# Reading the interface of a minibinder for a TIGR00299 family protein

The starting design is a 75-residue minibinder with a four-stranded sheet and a helix. It sits edge to edge with a strand of its target, a TIGR00299 family protein from unclassified Candidatus Altiarchaeales, possibly a single domain of it.

Target sequence: MSEKEKIIMLETDLDDCTPEVLSYLMERVMRENALDIQVISAVMKKGRLGFLVRVLVREEDAERISNILMQETGTLGVRVIPVLKRYEAKRELVELEVIVSGEKESVRVKNSGYKLKPEYDDVRRLALKHGLSFRGVLDLVEKSLVDD

Starting design: GELIELSEEKRGNFLIDIFKLIDGDDTYYAALIYLDDDDDDGENKTYVLILPDDYNDIDIDDVLDAVDEFIDEVQ

Computed backbone of the complex, before any changes:
């Protein structure tokens, strides 16, 4: 991401929104280039069950996506909360070579500087391709990454 | 699945840890192969070798042969 990108958290409370509207809202905001969305169950004032909706966006998208939130849910306000700073772990990607009956495969491994974590989609693809259990392949791969 | 360690081997700079993986009625063998290079210039490397059991009763000698062939190829 460029140094000039600022991240905004948009936040609103909903107490009369159906699961169908929430599902559509989640799909819509991601389609409109939101970075992330979370829907959190909450007990609202006067004891009503509701939701806290949080959408992570780039600053240039904040007004547009706020309007989408109001349009789709009827909420009367969206809180705009600038993200002051993010501390990020390393994002390094290395490859683990896996050979299945002589056939070479590769599993990407994410290195955060704190742990090595295999890309589960690669493990899944490898397991399905060769008729192996996902858990079995994952166990072998994870063991190879931490066992000295 | 159940992962059972069968043996630990050494071949030159390679350390090999051999497992049997049991997944329901299916069995397969695996070797975790580590290049143990103590030189500052050397690159440590890890490989995972999987041999599914195809009802021909693969045994540990077959796994060791496959590991030896792989190590020869990598060197």

The binder's fourth strand pairs with target residues E97 to S101 through backbone hydrogen bonds, while the face of its sheet covers target L132 and the helix running from R135 to S144. All structures and effects here come from computation, with none measured by experiment. Each mutant is compared with the template, the best design up to that point.

## 1. L49Q/I50L

Would L49Q/I50L disrupt binding? Yes, predicted binding falls sharply, and no reliable pose emerges. Binder L49 rests on target I99, while I50 pairs with the target strand and packs against its V98, V100, L132 and L140. Glutamine is more polar, and leucine lacks isoleucine's strand-favoring branch near the backbone, so either swap could be responsible.

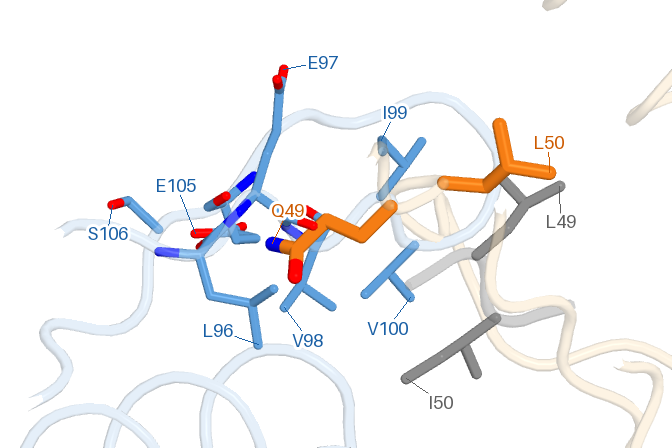
L49Q/I50L laid onto the earlier pose beside target V98, I99 and V100, with old side chains gray, new ones orange and target residues blue. Only one of the repeated predictions is pictured each time, with dashes for its possible hydrogen bonds; the text follows the consensus of the predictions, so the two can differ.

## 2. A30G

Is it fair to say A30G makes a better binder? No, it is predicted to be far worse, with no dependable placement. Binder A30, in the third strand, touches target L140. Glycine removes that methyl group and loosens the backbone, which may cost both packing and sheet stability.

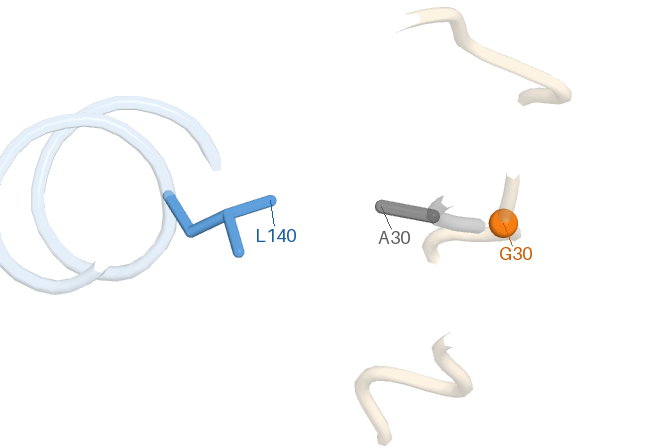
A30G next to target L140.

## 3. Y28D/Y34L

What happens if we go with Y28D/Y34L? Modelled binding gets much weaker, and the docking becomes uncertain. In the binder's third strand, Y28 lies against target L132 and hydrogen-bonds to the S133 backbone, while Y34 touches target S144. Replacing a ring with a charge beside a leucine is a plausible cause, though neither swap is tested alone.

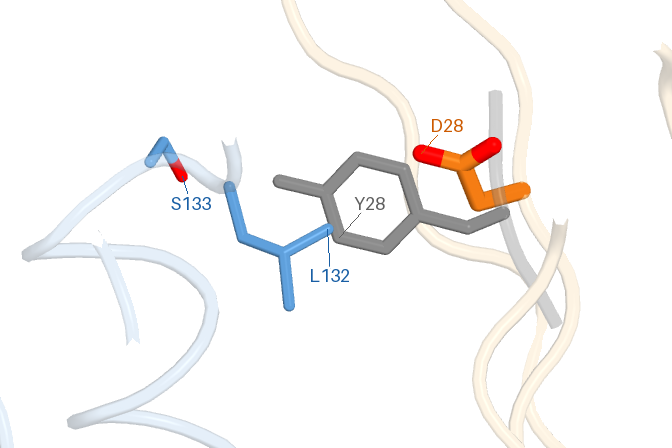
Y28D overlaid on the earlier pose near target L132 and S133.

## 4. L3V/P52L

Should I expect L3V/P52L to leave binding intact? No, expect a large loss, with no convincing complex. Binder L3 reaches from the first strand to target L140 and K143, and loop residue P52 meets target L132. Valine may fall short, or leucine may fit the loop poorly.

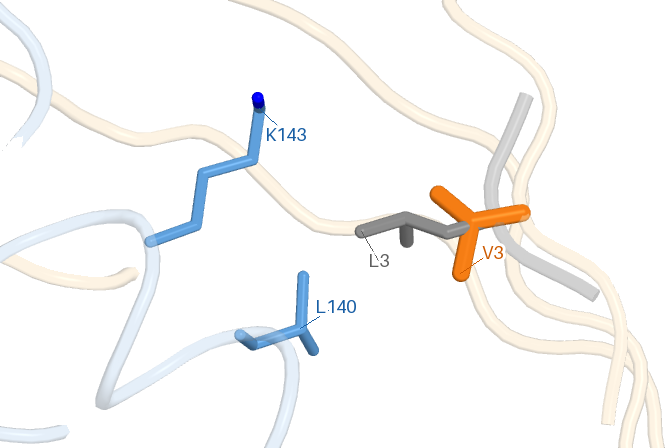
L3V on the earlier pose, with target L140 and K143.

## 5. E8R

Would E8R disrupt binding? Yes, severely in the prediction, which finds no trustworthy pose. Binder E8, on the first strand, has no lasting contact with the target, so the contacts do not explain this result.

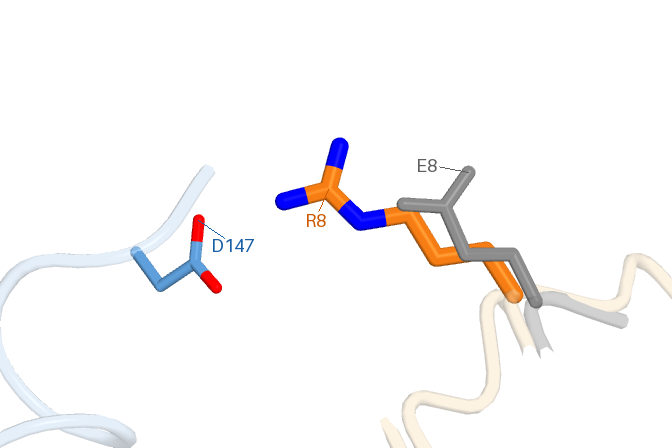
E8R superimposed on the earlier pose, with target D147.

## 6. Y34R/T46R

Would you agree that Y34R/T46R beats the template? No, the two are predicted to be about equal. Binder R34 gives up tyrosine's packing on target S144 and only grazes V146 to D148. On the fourth strand, R46 trades threonine's packing on target L96 and S144 for contact with L145, hydrogen bonds to the S144 and L145 backbone, and a salt bridge to D147. Gains and losses may cancel, and the template stays.

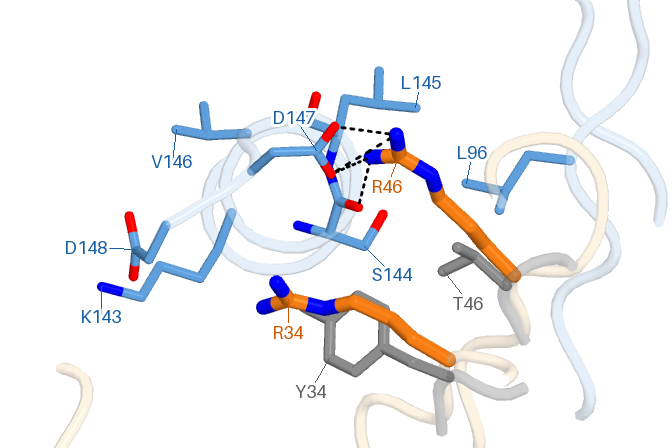
Y34R/T46R near target L96 and residues K143 to D148.

## 7. L21V

What does L21V do to binding? It improves it, according to the model. Binder L21, in the second strand, touches target G136 and L140; valine keeps only L140, and binder Y28 loses its hydrogen bond to the target's S133 backbone. These losses do not explain a gain, though a compact, strand-favoring residue may sit more comfortably beneath the helix. L21V enters the template.

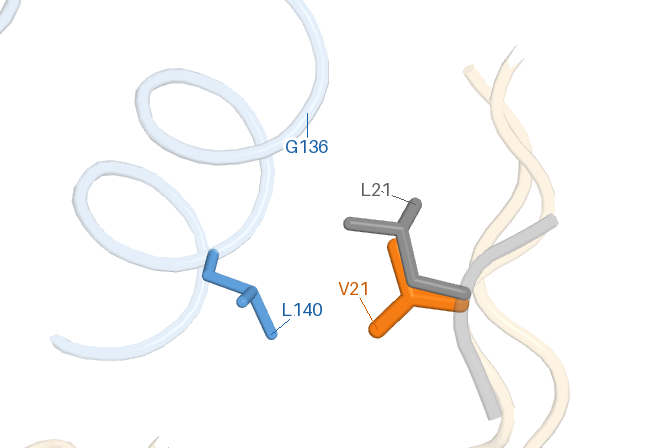
L21V facing target G136 and L140.

## 8. L32Q/Y34S

Will L32Q/Y34S leave binding intact or change it? The predicted change is much for the worse, with no settled pose. Binder L32 packs against target K143 and S144, which Y34 now only brushes. Since mutant 6 tolerates losing that tyrosine, the polar glutamine is the likelier cause.

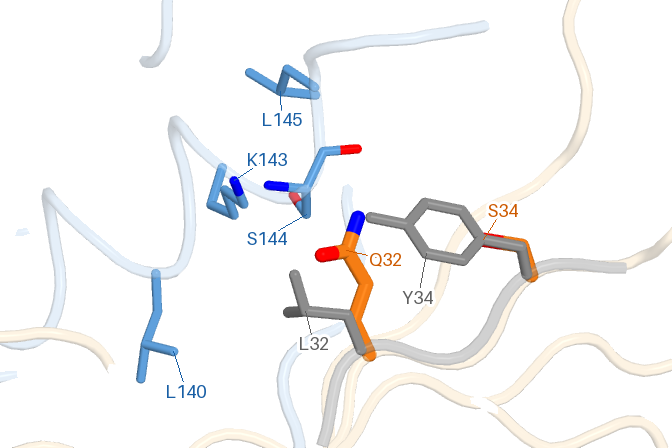
L32Q/Y34S placed on the earlier pose near target L140, K143 and S144.

## 9. G1Q/I50V

Would G1Q/I50V disrupt binding? Yes, computed binding drops steeply and the binder cannot be placed reliably. Its terminal G1 just skims target R135 and D139, whereas I50 sits among target V98, V100, L132 and L140. Valine may underfill that hydrophobic patch, although the glutamine could contribute.

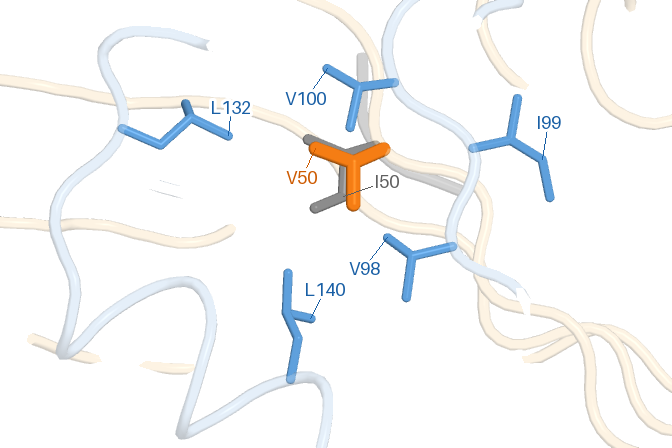
I50V on the earlier pose, among target V98, V100, L132 and L140.

## 10. G1S/P52N

Can we call G1S/P52N a better binder than the template? Yes, it is predicted to bind better. Where glycine hardly made contact, binder S1 hydrogen-bonds to target D139 through both backbone and side chain. Binder P52 rests on target V100 in the template; N52 instead touches L132, bonds to S101 through its own backbone, and bonds to the H130 backbone.

Elsewhere, binder E73 gains a salt bridge to target K104, while binder L49 and I50 lose packing on target I99 and V98, respectively. The new polar links plausibly outweigh this, though the credit cannot be divided. Both swaps are kept.

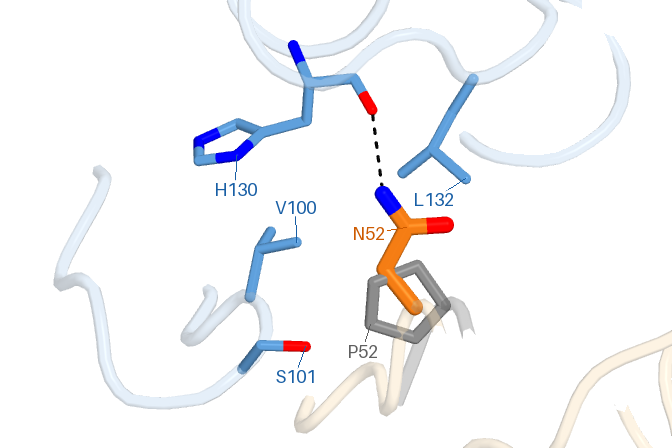
P52N beside target V100, S101, H130 and L132.

## 11. D23E/A30F

What happens with D23E/A30F? Predicted binding weakens greatly, leaving no credible pose. Binder D23, in the second strand, hydrogen-bonds to target S133 and the G136 backbone, and the longer glutamate may overshoot. Phenylalanine may also crowd target L140 where binder A30 fits. Together with A30G, this hints at a narrow size preference.

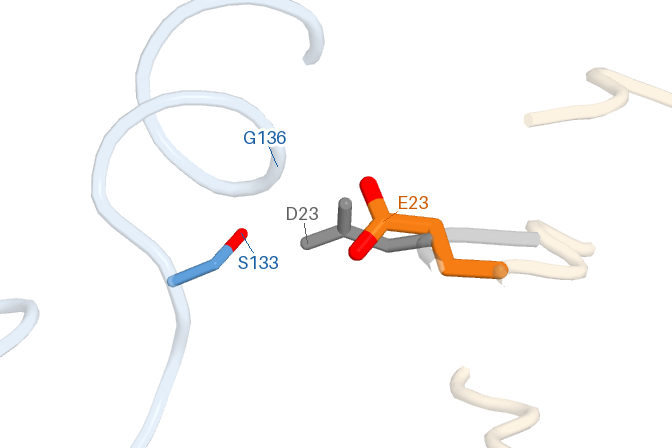
D23E overlaid on the earlier pose near target S133 and G136.

## 12. S1Q

Should I expect S1Q to preserve binding? No, it is modelled to get worse. The binder's hydrogen bonds from S1 to target D139 give way to glutamine packing on G136, and binder D23 loses its bond to the G136 backbone. Short serine seems better placed to meet the aspartate. Because Q1 still permits a pose here, suspicion in mutant 9 shifts further toward I50V.

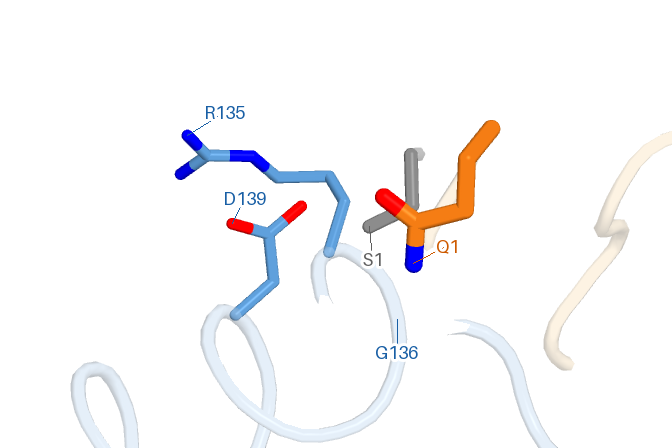
S1Q near target R135, G136 and D139.

## 13. V48A/L49R

Would V48A/L49R disrupt binding? Yes, the predicted loss is large and no clear pose survives. Binder V48 pairs with the backbone of target E97 and I99 and packs on L96 and V98; binder L49 now scarcely meets I99. Alanine offers less packing and favors strands less, while arginine brings charge to the paired edge. Either could unsettle it.

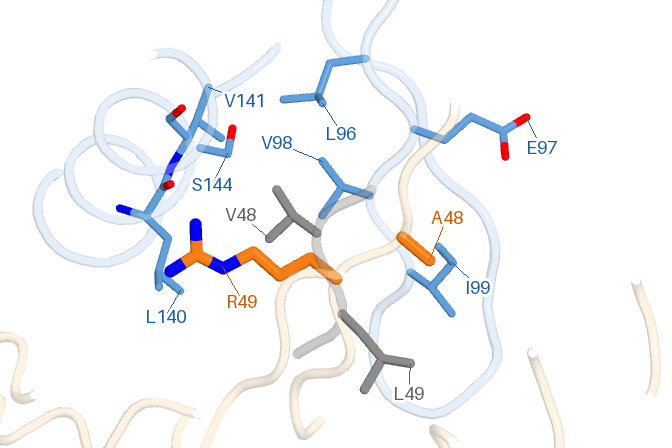
V48A/L49R on the earlier pose along target L96 to I99.

## 14. Y28F/L32I

Is Y28F/L32I a stronger binder than the template? Yes, the prediction favors it. Binder Y28 touches only target L132, while F28 also reaches G136 and V137. Binder I32 keeps leucine's contacts with target K143 and S144 and adds L140. The tyrosine's hydrogen bond disappeared with L21V, so dropping its hydroxyl probably costs little and may allow closer packing.

Binder S1, V21 and D23 gain packing on target R135, G136 and S133, respectively. Binder V21 leaves target L140, and the D23 bond to G136 and the E73 salt bridge lapse. Both swaps join the template, with their separate contributions unknown.

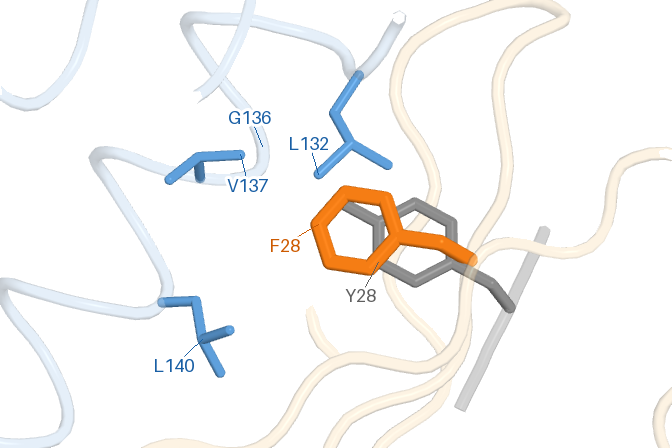
Y28F against target L132, G136, V137 and L140.

## 15. I32L/V48P

What if we go with I32L/V48P? Computed binding becomes far weaker, without a dependable pose. Leucine at binder position 32, facing the target helix, served in earlier templates, so proline is the main suspect. It lacks the backbone NH that V48 can use to pair with the target strand, and it could also disturb packing on target L96, V98 and L140.

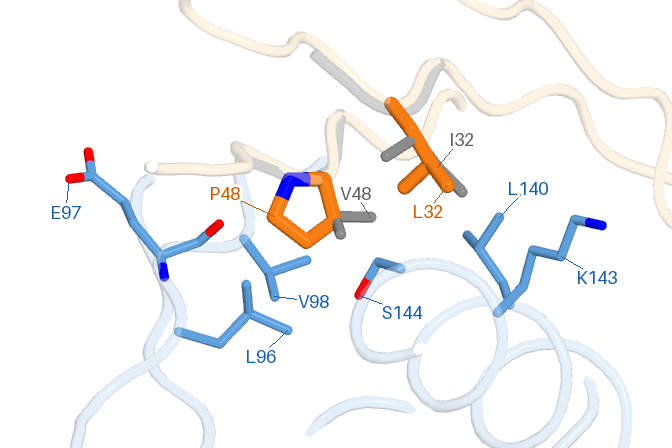
I32L/V48P superimposed on the earlier pose near target L96 to V98, L140, K143 and S144.

## 16. E8R/T46R

Should I expect E8R/T46R to change binding? No, predicted binding stays about level, and the template stands. Binder R46 again exchanges packing on target L96 and S144 for a bond to the S144 backbone and a salt bridge to D147. Binder R8, like the glutamate, holds no steady contact. Its tolerance here suggests that the drop in mutant 5 depends on the surrounding design.

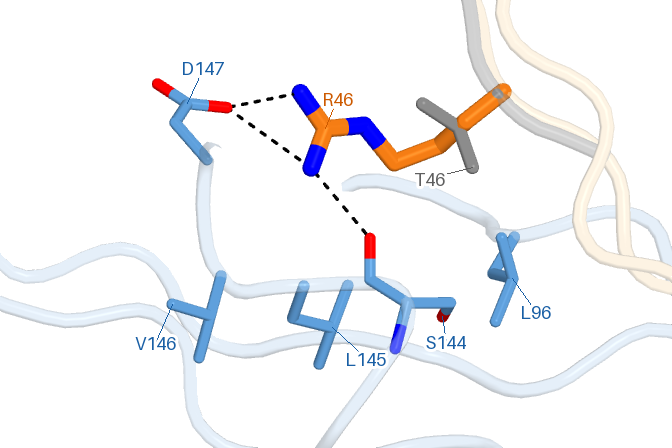
T46R near target L96, S144 and D147.

## 17. T46F/N52T

Would T46F/N52T disrupt binding? Yes, it is predicted to weaken, though the complex holds. Binder F46 retains contact with target L96 and S144 and adds L145. Binder T52 keeps the links to target S101 and L132 but loses asparagine's bond to the H130 backbone. That bond may matter, though the bulky phenylalanine could share the blame.

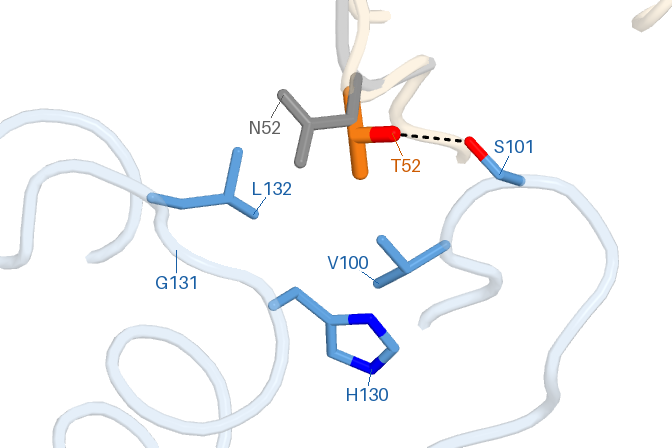
N52T beside target S101, H130 and L132.

## 18. L49K/F70K

Does L49K/F70K improve on the template? No, it is predicted to bind far worse, and its position is unresolved. Binder F70 reaches from the helix to target I99, which binder L49 lightly touches. Lysines replace that hydrophobic cover with charge and may also loosen the binder's own fold.

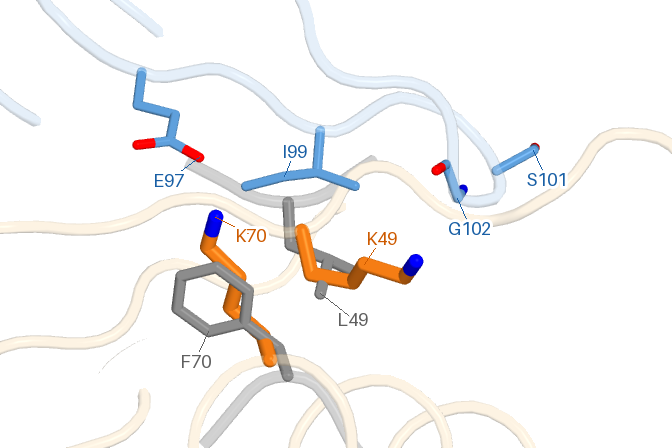
L49K/F70K laid onto the earlier pose near target E97, I99 and S101.

## 19. L3R/L51K

What happens to binding with L3R/L51K? It declines sharply in the model, with no reliable arrangement. Binder L3 lies against target D139 and K143, so arginine would face a like charge as well as a possible partner. Binder L51, on the fourth strand, only grazes target S101, so any harm from lysine may come through the fold. The contacts do not single out either swap.

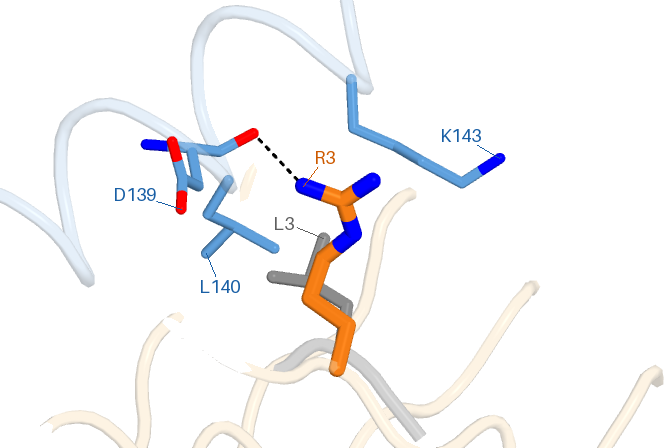
L3R near target D139, L140 and K143.

## What does this target want from a binder?

The best design is mutant 14, which carries G1S/L21V/Y28F/L32I/P52N. Its modelled interface is confident, and it is predicted to bind far better than the starting design.

Final design: SELIELSEEKRGNFLIDIFKVIDGDDTFYAAIIYLDDDDDDGENKTYVLILNDDYNDIDIDDVLDAVDEFIDEVQ

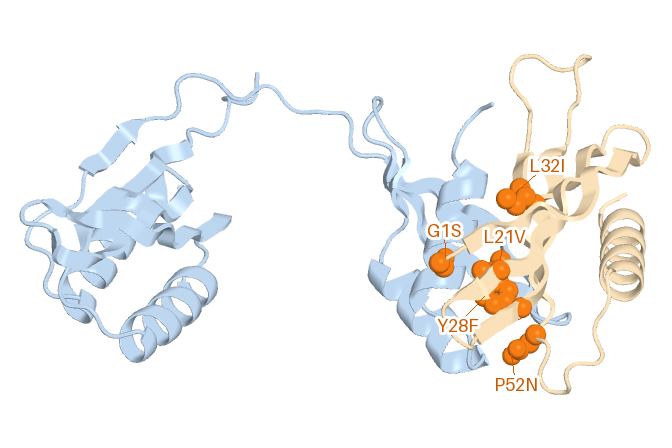
The final complex, with the target pale blue, the binder pale orange and side chains that differ from the start as orange spheres.

The predictions favor an intact edge strand paired with target E97 to S101. Binder V48 and I50 supply both backbone bonds and branched hydrophobic side chains, while F70 covers target I99.

Against target L132 and the neighboring helix, they favor closely fitted nonpolar residues on the binder: L3, compact V21 and A30, aromatic F28 and branched I32. At the rim they favor short polar residues, with binder S1 meeting target D139, D23 meeting S133, and N52 meeting S101 and H130. Arginine is tolerated at binder positions 34 and 46 without a net predicted gain.

The predictions disfavor glycine at binder position 30 and glutamine in place of S1. They also caution against proline in the pairing strand, resizing V48 or I50, bulk at position 30, and polar or charged replacements in the hydrophobic face or at L49, although these warnings come from paired swaps and are less certain.